# Mutations of a nanobody against an archaeal DUF86 domain-containing protein

Target, a DUF86 domain-containing protein from Archaea: MRYIKKLLFLYPNQNFKKRKSSNRWKAQMLVEKEYLKDRMQEVEESIQELQRVCSAPFEHLSIDKKYAIRYQIITIAESIGSIALHLCLEEYNKEVDSFAEALSYLQKKGLISHVEDLIDLVRLRNLVVHRYWTIDDEHIYRSVKNDFIQIKNFLRRVREEY

Starting nanobody (VHH), numbered sequentially along the chain: QVQLVESGGGLVQPGGSLRLSCVASGFTVSKYPMNWFRQAPGKEREFVAGVLRIGGSTYYADSVKGRFTVSRDDAKNTVYLQMNSLKPEDTGVYYCKRSALKGGPALWGQGTQVTVSS

All structures were computed, and every statement about binding rests on a predicted score for the interface rather than on a measurement.

## 1. Leu52 to Tyr

With Leu52 in CDR2 mutated to Tyr, the nanobody ranked far higher than the starting design. The starting design had no reliably predicted binding mode. In the mutant, Tyr52 formed hydrogen bonds with target Tyr92 and the backbone of target Lys109, and lay against target Leu111 and Glu161. Tyrosine probably suited this site because it combines a broad ring for nonpolar contact with a hydroxyl for hydrogen bonding, neither of which leucine offers. This mutant became the reference.

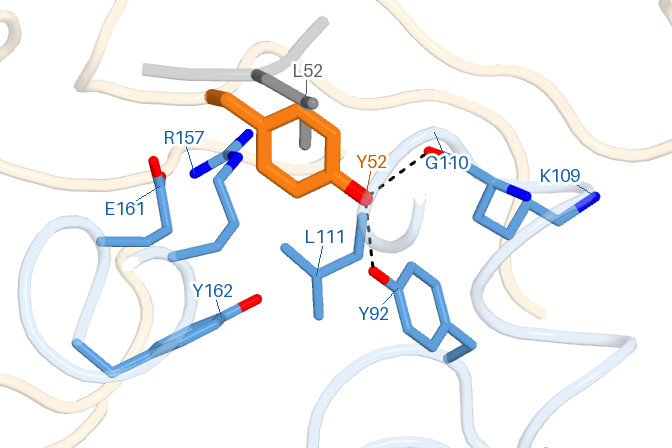
Leu52 to Tyr, with the old side chain in gray, the new one in orange, and target residues including Tyr92, Lys109, Leu111 and Glu161 in blue. Each close-up shows one of several predicted models, with close polar atoms joined by dashes; the discussion ignores those that don't recur across predictions.

## 2. Tyr52 to Arg

Mutation of Tyr52 to Arg was predicted to be deleterious. Arginine kept the hydrogen bond to the backbone of target Lys109 and the contacts with Leu111 and Glu161, but the bond to Tyr92 was lost and the nanobody settled in a different position. The new positive charge also lay close to target Arg157, so repulsion may have added to the cost of the missing bond. Tyr52 was retained.

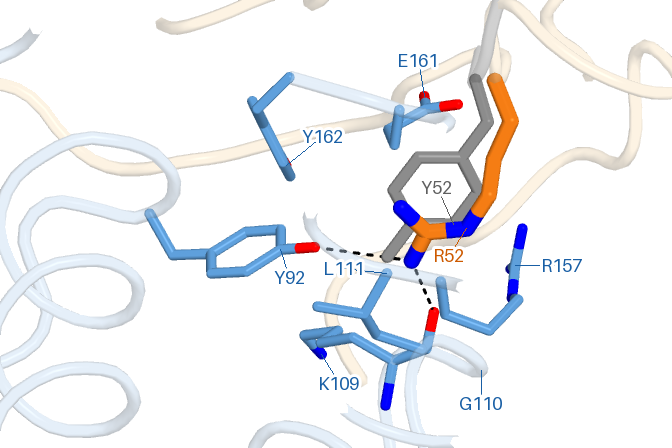
Tyr52 to Arg, shown with target Tyr92, Lys109, Leu111, Arg157 and Glu161.

## 3. Tyr52 to Glu

The mutant carrying Tyr52 to Glu was far inferior by the score. It could not be placed on the target with confidence, leaving no dependable new contacts to compare with those of tyrosine. Glutamate lacks the ring that rested on target Leu111, cannot ordinarily donate a hydrogen bond, and would bring a negative charge near target Glu161. Any of these could have contributed, and the reference was unchanged.

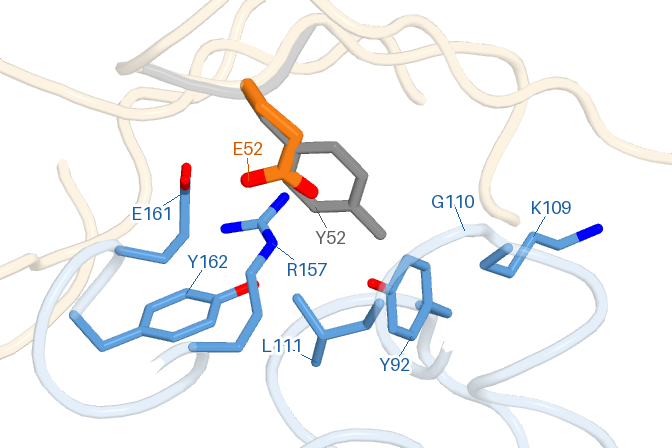
Tyr52 to Glu, overlaid on the reference pose, with target Tyr92, Lys109, Leu111 and Glu161.

## 4. Lys102 to Tyr and Pro105 to Phe

Two CDR3 mutations, Lys102 to Tyr and Pro105 to Phe, together had a strongly negative predicted effect. In the reference, Lys102 only grazed target Tyr162, while Pro105 rested against target Trp25 and Met29. The double mutant had no well-defined binding mode. The aromatic rings may have been hard to accommodate, or the loop may have changed shape, but the loss could not be assigned to either mutation. Neither was kept.

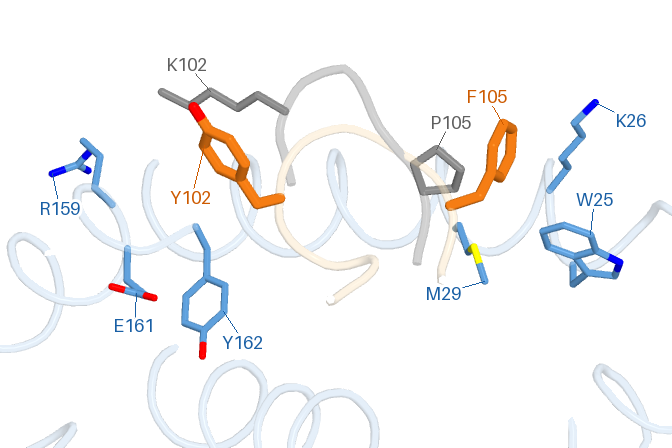
Pro105 to Phe and Lys102 to Tyr, shown with target Trp25, Met29 and Tyr162.

## 5. Tyr59 to Leu

Changing Tyr59 in CDR2 to Leu gave a mutant that ranked far lower. Leucine touched the same target residues as tyrosine had, Tyr92 and Lys109, so the local contacts did not explain the size of the drop. The nanobody did move on the target, however, and its Pro105 lost contact with target Met29. The branched, nonpolar side chain may have altered how the whole domain was seated. The reference kept Tyr59.

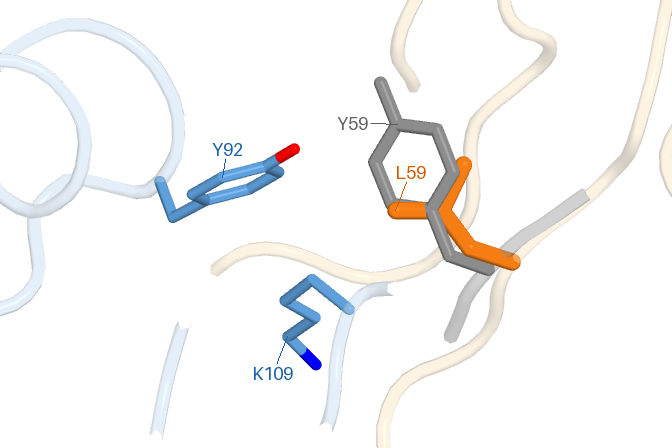
Tyr59 to Leu, shown with target Tyr92 and Lys109.

## 6. Tyr52 to Glu and Lys102 to Ile

The combination of Tyr52 to Glu and Lys102 to Ile was predicted to be strongly deleterious. No trustworthy complex emerged to replace one in which Tyr52 bonded to target Tyr92 and Lys109, and Lys102 lightly brushed target Tyr162. Glu52 alone had produced a similar outcome in mutant 3 and was probably sufficient here. Ile102 did not rescue it, and its own effect remained unknown. Both mutations were discarded.

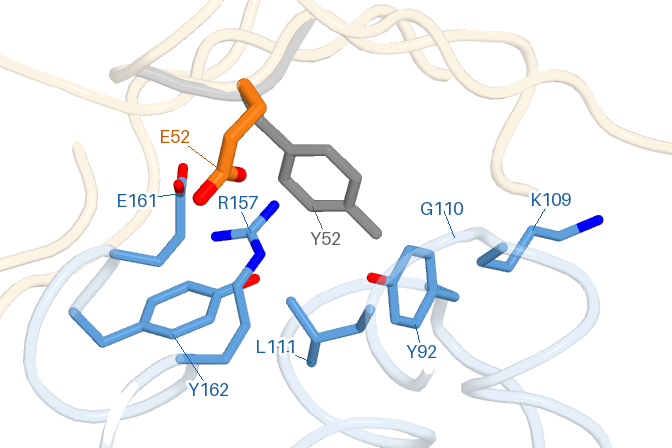
Tyr52 to Glu from the double mutant, overlaid on the reference pose, with target Tyr92, Lys109, Leu111 and Glu161.

## 7. Leu101 to Pro

For Leu101 to Pro, in CDR3, the predicted effect was strongly negative. Leu101 had lain against Tyr162, the last residue of the target chain, whereas the mutant's position on the target was uncertain. Proline is also nonpolar, but it restricts the backbone and removes an amide hydrogen, so it may have distorted the loop that presented this contact. Leu101 stayed in the reference.

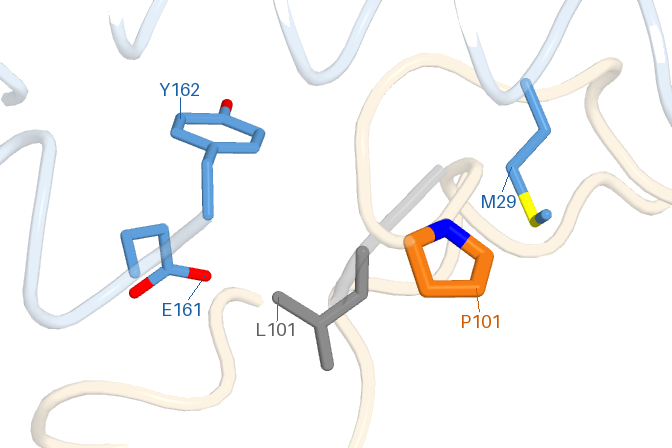
Leu101 to Pro, overlaid on the reference pose, with target Met29, Glu161 and Tyr162.

## 8. Tyr59 to Asn and Lys97 to Glu

A mutant combining Tyr59 to Asn with Lys97 to Glu ranked far below the reference. Tyr59 had contacted target Tyr92 and Lys109, and Lys97 in CDR3 had formed a hydrogen bond with the backbone of target Glu90. With both changed, no binding mode was predicted reliably. Reversing the charge at position 97 could plausibly cause repulsion from target Glu90 and Glu91, although this mutant could not separate the two mutations. The pair was not carried forward.

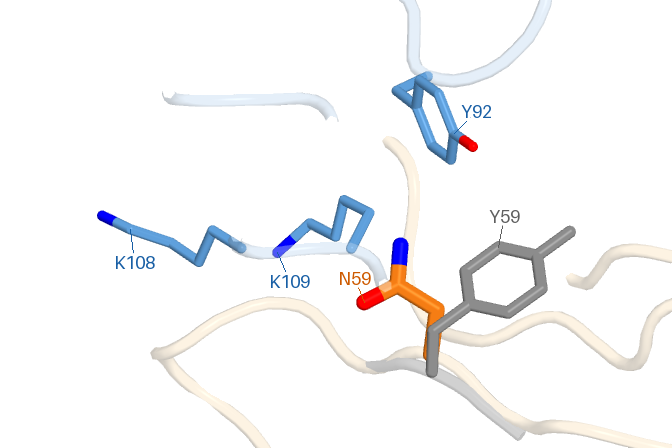
Tyr59 to Asn from the double mutant, overlaid on the reference pose, with target Tyr92, Lys108 and Lys109.

## 9. Tyr52 to Asn

Replacing Tyr52 with Asn produced a mutant that was inferior by the score. Asparagine still touched target Glu161, but the hydrogen bonds to Tyr92 and the Lys109 backbone disappeared, as did the contact with Leu111. Its amide can form hydrogen bonds but was probably too short to reach these partners. Taken with the Leu, Arg and Glu variants, this suggested that the site favored a long, uncharged side chain with a polar tip. Tyr52 remained.

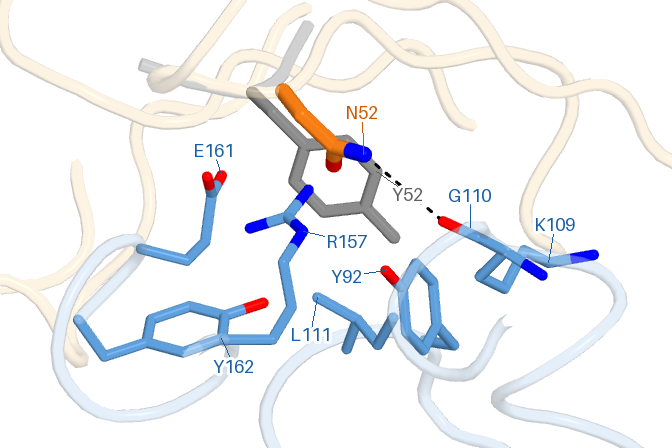
Tyr52 to Asn, shown with target Tyr92, Lys109, Leu111 and Glu161.

## 10. Tyr59 to Glu

Tyr59 to Glu was predicted to be highly deleterious. The contacts of tyrosine with target Tyr92 and Lys109 gave way to a complex too uncertain to interpret. A carboxylate might have been expected to pair with target Lys108 or Lys109, but nearby opposite charges were evidently not enough, perhaps because the geometry did not repay the cost of shedding water. The mutation was dropped.

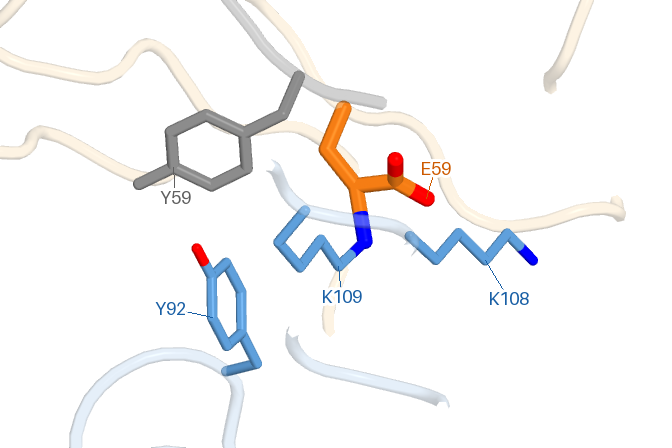
Tyr59 to Glu, shown with target Tyr92, Lys108 and Lys109.

## 11. Tyr59 to Trp

When Tyr59 was mutated to Trp, the design ranked far lower. Although tryptophan preserved the aromatic character of the residue that had lain against target Tyr92 and Lys109, the mutant had no dependable docking position. The larger indole may have crowded these helical residues, and aromaticity alone did not satisfy the site. The reference was left as it was.

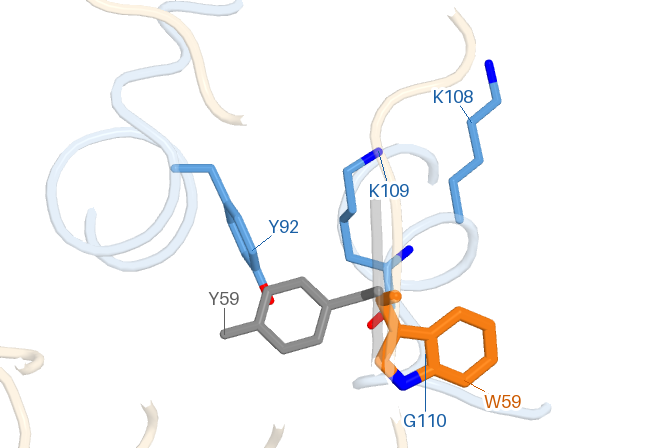
Tyr59 to Trp, shown with target Tyr92, Lys108, Lys109 and Gly110.

## 12. Gly103 to Lys

Mutation of Gly103 in CDR3 to Lys was predicted to be roughly neutral. Glycine had made only marginal contact with target Met29 and Lys33, and lysine made no persistent contact with the target. The position probably lay at the edge of the interface, where a long, charged side chain could remain in solvent at little cost or benefit. Gly103 was retained.

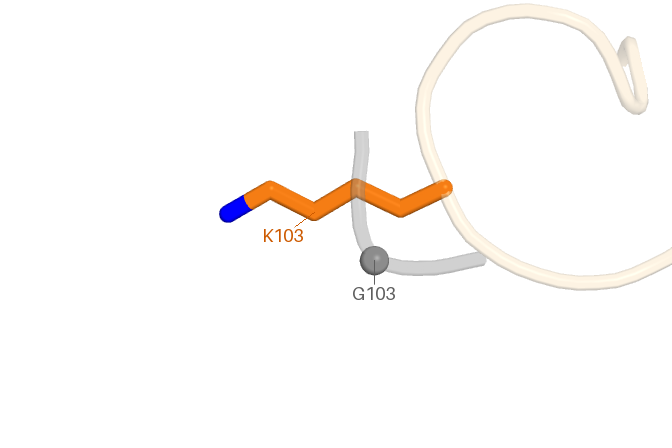
Gly103 to Lys, with no target residue near enough to be drawn.

## 13. Lys97 to Pro

The Lys97 to Pro mutant was greatly inferior by the score. Lysine had hydrogen-bonded to the backbone of target Glu90, and with proline the nanobody could no longer be positioned reliably. Proline has no side-chain donor and may also have disturbed the backbone at the base of CDR3. The result was consistent with a role for Lys97 in mutant 8, although bonding and loop structure could not be distinguished as causes. Lys97 was kept.

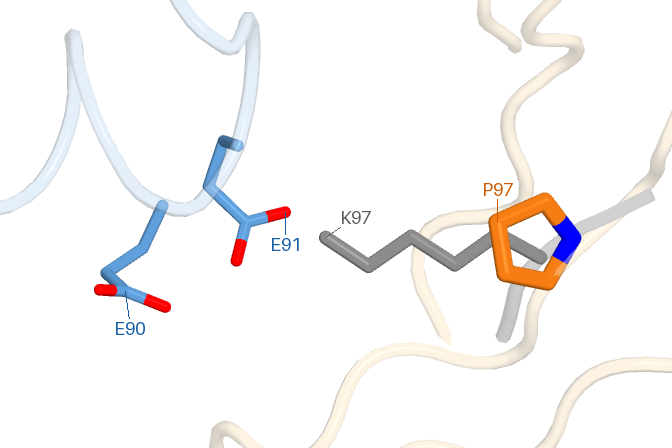
Lys97 to Pro, overlaid on the reference pose, with target Glu90 and Glu91.

## 14. Arg53 to Lys

Exchanging Arg53 in CDR2 for Lys was predicted to be beneficial. Arginine had hydrogen-bonded to the backbones of target Glu160 and Glu161, and its own backbone had also bonded to Glu161. Lysine kept the Glu160 bond and the bond from its own backbone, but its side chain now lay along Glu161 instead of bonding to it.

Elsewhere, nanobody Asn35 gained a hydrogen bond to target Glu91, and nanobody Ile54 came into contact with Glu161. The slimmer side chain may have allowed a closer fit while preserving a positive charge beside this acidic helix end. The mutant became the reference.

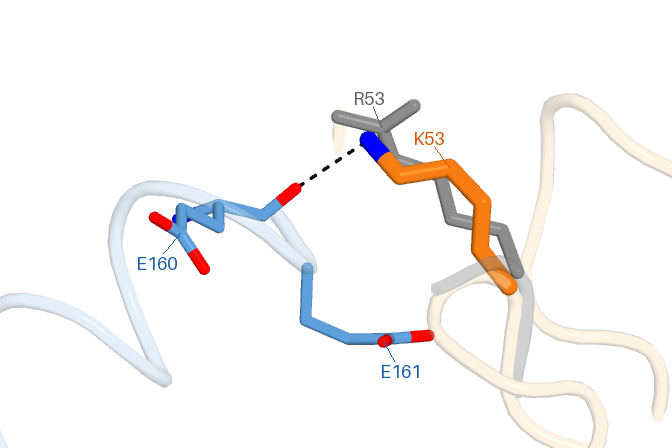
Arg53 to Lys, shown with target Glu160 and Glu161.

## 15. Tyr59 to Asn

Introduced alone into the Lys53 reference, Tyr59 to Asn had a positive predicted effect. Asparagine gave up the contact with target Tyr92 and kept the one with Lys109. At the same time, framework Phe47 of the nanobody came to rest against target Lys109, and nanobody Lys53 gained a hydrogen bond to the backbone of target Glu161.

A small, neutral, polar residue may have let neighboring groups settle in a way that Leu, Glu and Trp had not, although those were tested with Arg53 present. The result also pointed to Glu97 as the likelier problem in mutant 8, with the same caveat about background. Asn59 was carried into the new reference.

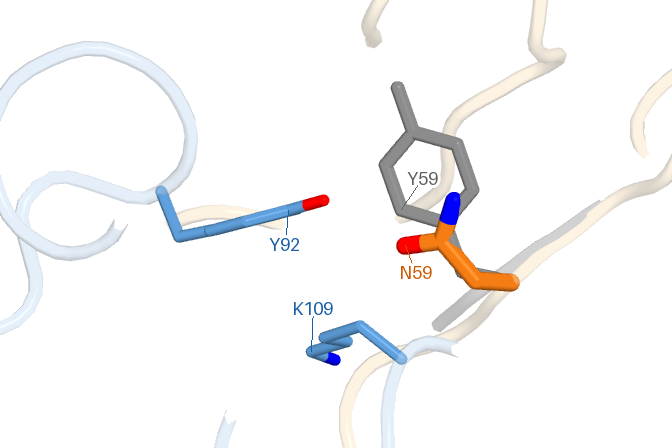
Tyr59 to Asn, shown with target Tyr92 and Lys109.

## 16. Leu101 to Val and Pro105 to Gly

With Leu101 mutated to Val and Pro105 to Gly, the design ranked higher. Valine preserved the contact with target Tyr162. Pro105 had no lasting target contact in this reference, nor did the glycine that replaced it, and the hydrogen bond between nanobody Asn35 and target Glu91 was lost. The contacts therefore did not account for the gain. A smaller nonpolar residue and a freer backbone may have helped CDR3 fit, but neither mutation was tested alone. Both entered the reference.

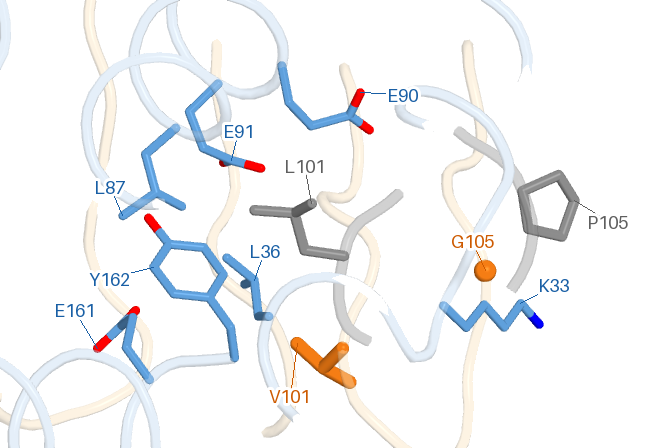
Leu101 to Val and Pro105 to Gly, shown with target residues including Lys33, Glu90, Glu91 and Tyr162.

## 17. Ile54 to Ala and Gly104 to Asn

Ile54 to Ala in CDR2, together with Gly104 to Asn in CDR3, was predicted to be strongly deleterious. Ile54 had lain against target Glu160 and Glu161, with its backbone hydrogen-bonded to Glu161, while Gly104 only skimmed target Lys33. The mutant yielded no convincing binding mode. Alanine would remove much of the contact surface at position 54, and asparagine might restrict the CDR3 backbone, so either could have been responsible. Neither was kept.

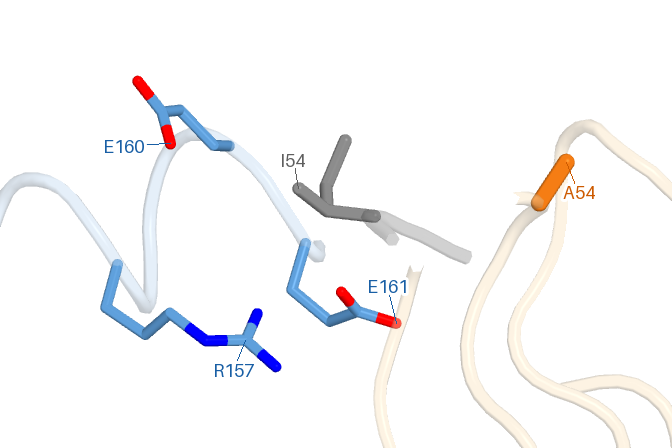
Ile54 to Ala from the double mutant, overlaid on the reference pose, with target Arg157, Glu160 and Glu161.

## Final design and preferences of the target

Mutant 16 was the best design overall, carrying Tyr52, Lys53, Asn59, Val101 and Gly105. It ranked far above the starting design, and its interface was predicted with confidence.

Final nanobody sequence: QVQLVESGGGLVQPGGSLRLSCVASGFTVSKYPMNWFRQAPGKEREFVAGVYKIGGSTNYADSVKGRFTVSRDDAKNTVYLQMNSLKPEDTGVYYCKRSAVKGGGALWGQGTQVTVSS

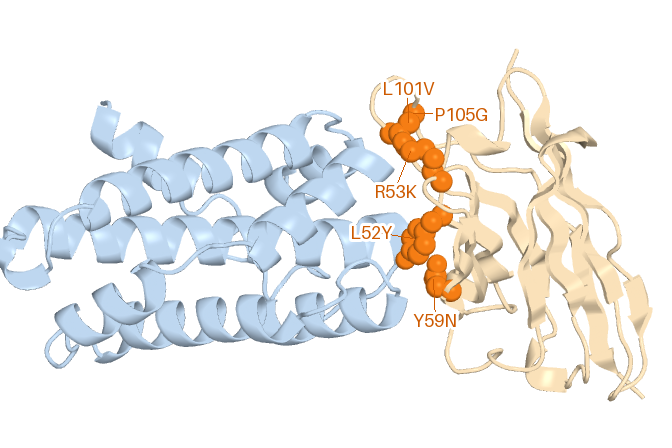
The final complex, with the target in pale blue, the nanobody in pale orange and the side chains that differ from the start as orange spheres.

The predictions favored an interface built around CDR2. Tyrosine was the best residue tried at position 52, where it bridged target Tyr92, Lys109, Leu111 and Glu161. Lysine was preferred to arginine at 53, and together with the nonpolar Ile54 it engaged target Glu160 and Glu161. With Lys53 present, a small, neutral amide was favored at 59, beside target Lys109.

In CDR3, the favored arrangement had hydrogen-bonding side chains, Lys97 and Ser99, facing target Glu90 and Glu91. Nonpolar Val101 lay against target Tyr162, as did Lys102 and Pro33 of CDR1. The framework also contributed in the model: Phe37 and Phe47 contacted target Tyr92, Asp62 formed a salt bridge with target Lys108, and the backbones of Arg45 and Tyr60 bonded to target Asn93 and Lys109, respectively. Apart from positions 97, 101 and 102, these residues were never varied.

The predictions disfavored Leu, Asn or a charged residue at 52, Leu, Glu or Trp at 59, and proline at 97 or 101. Glu97, the Tyr102 and Phe105 pair, and the Ala54 and Asn104 pair also warranted caution, though they appeared only in double mutants. Overall, the predictions favored keeping the Tyr52 and Lys97 hydrogen bonds and refining the fit around them with modestly sized side chains.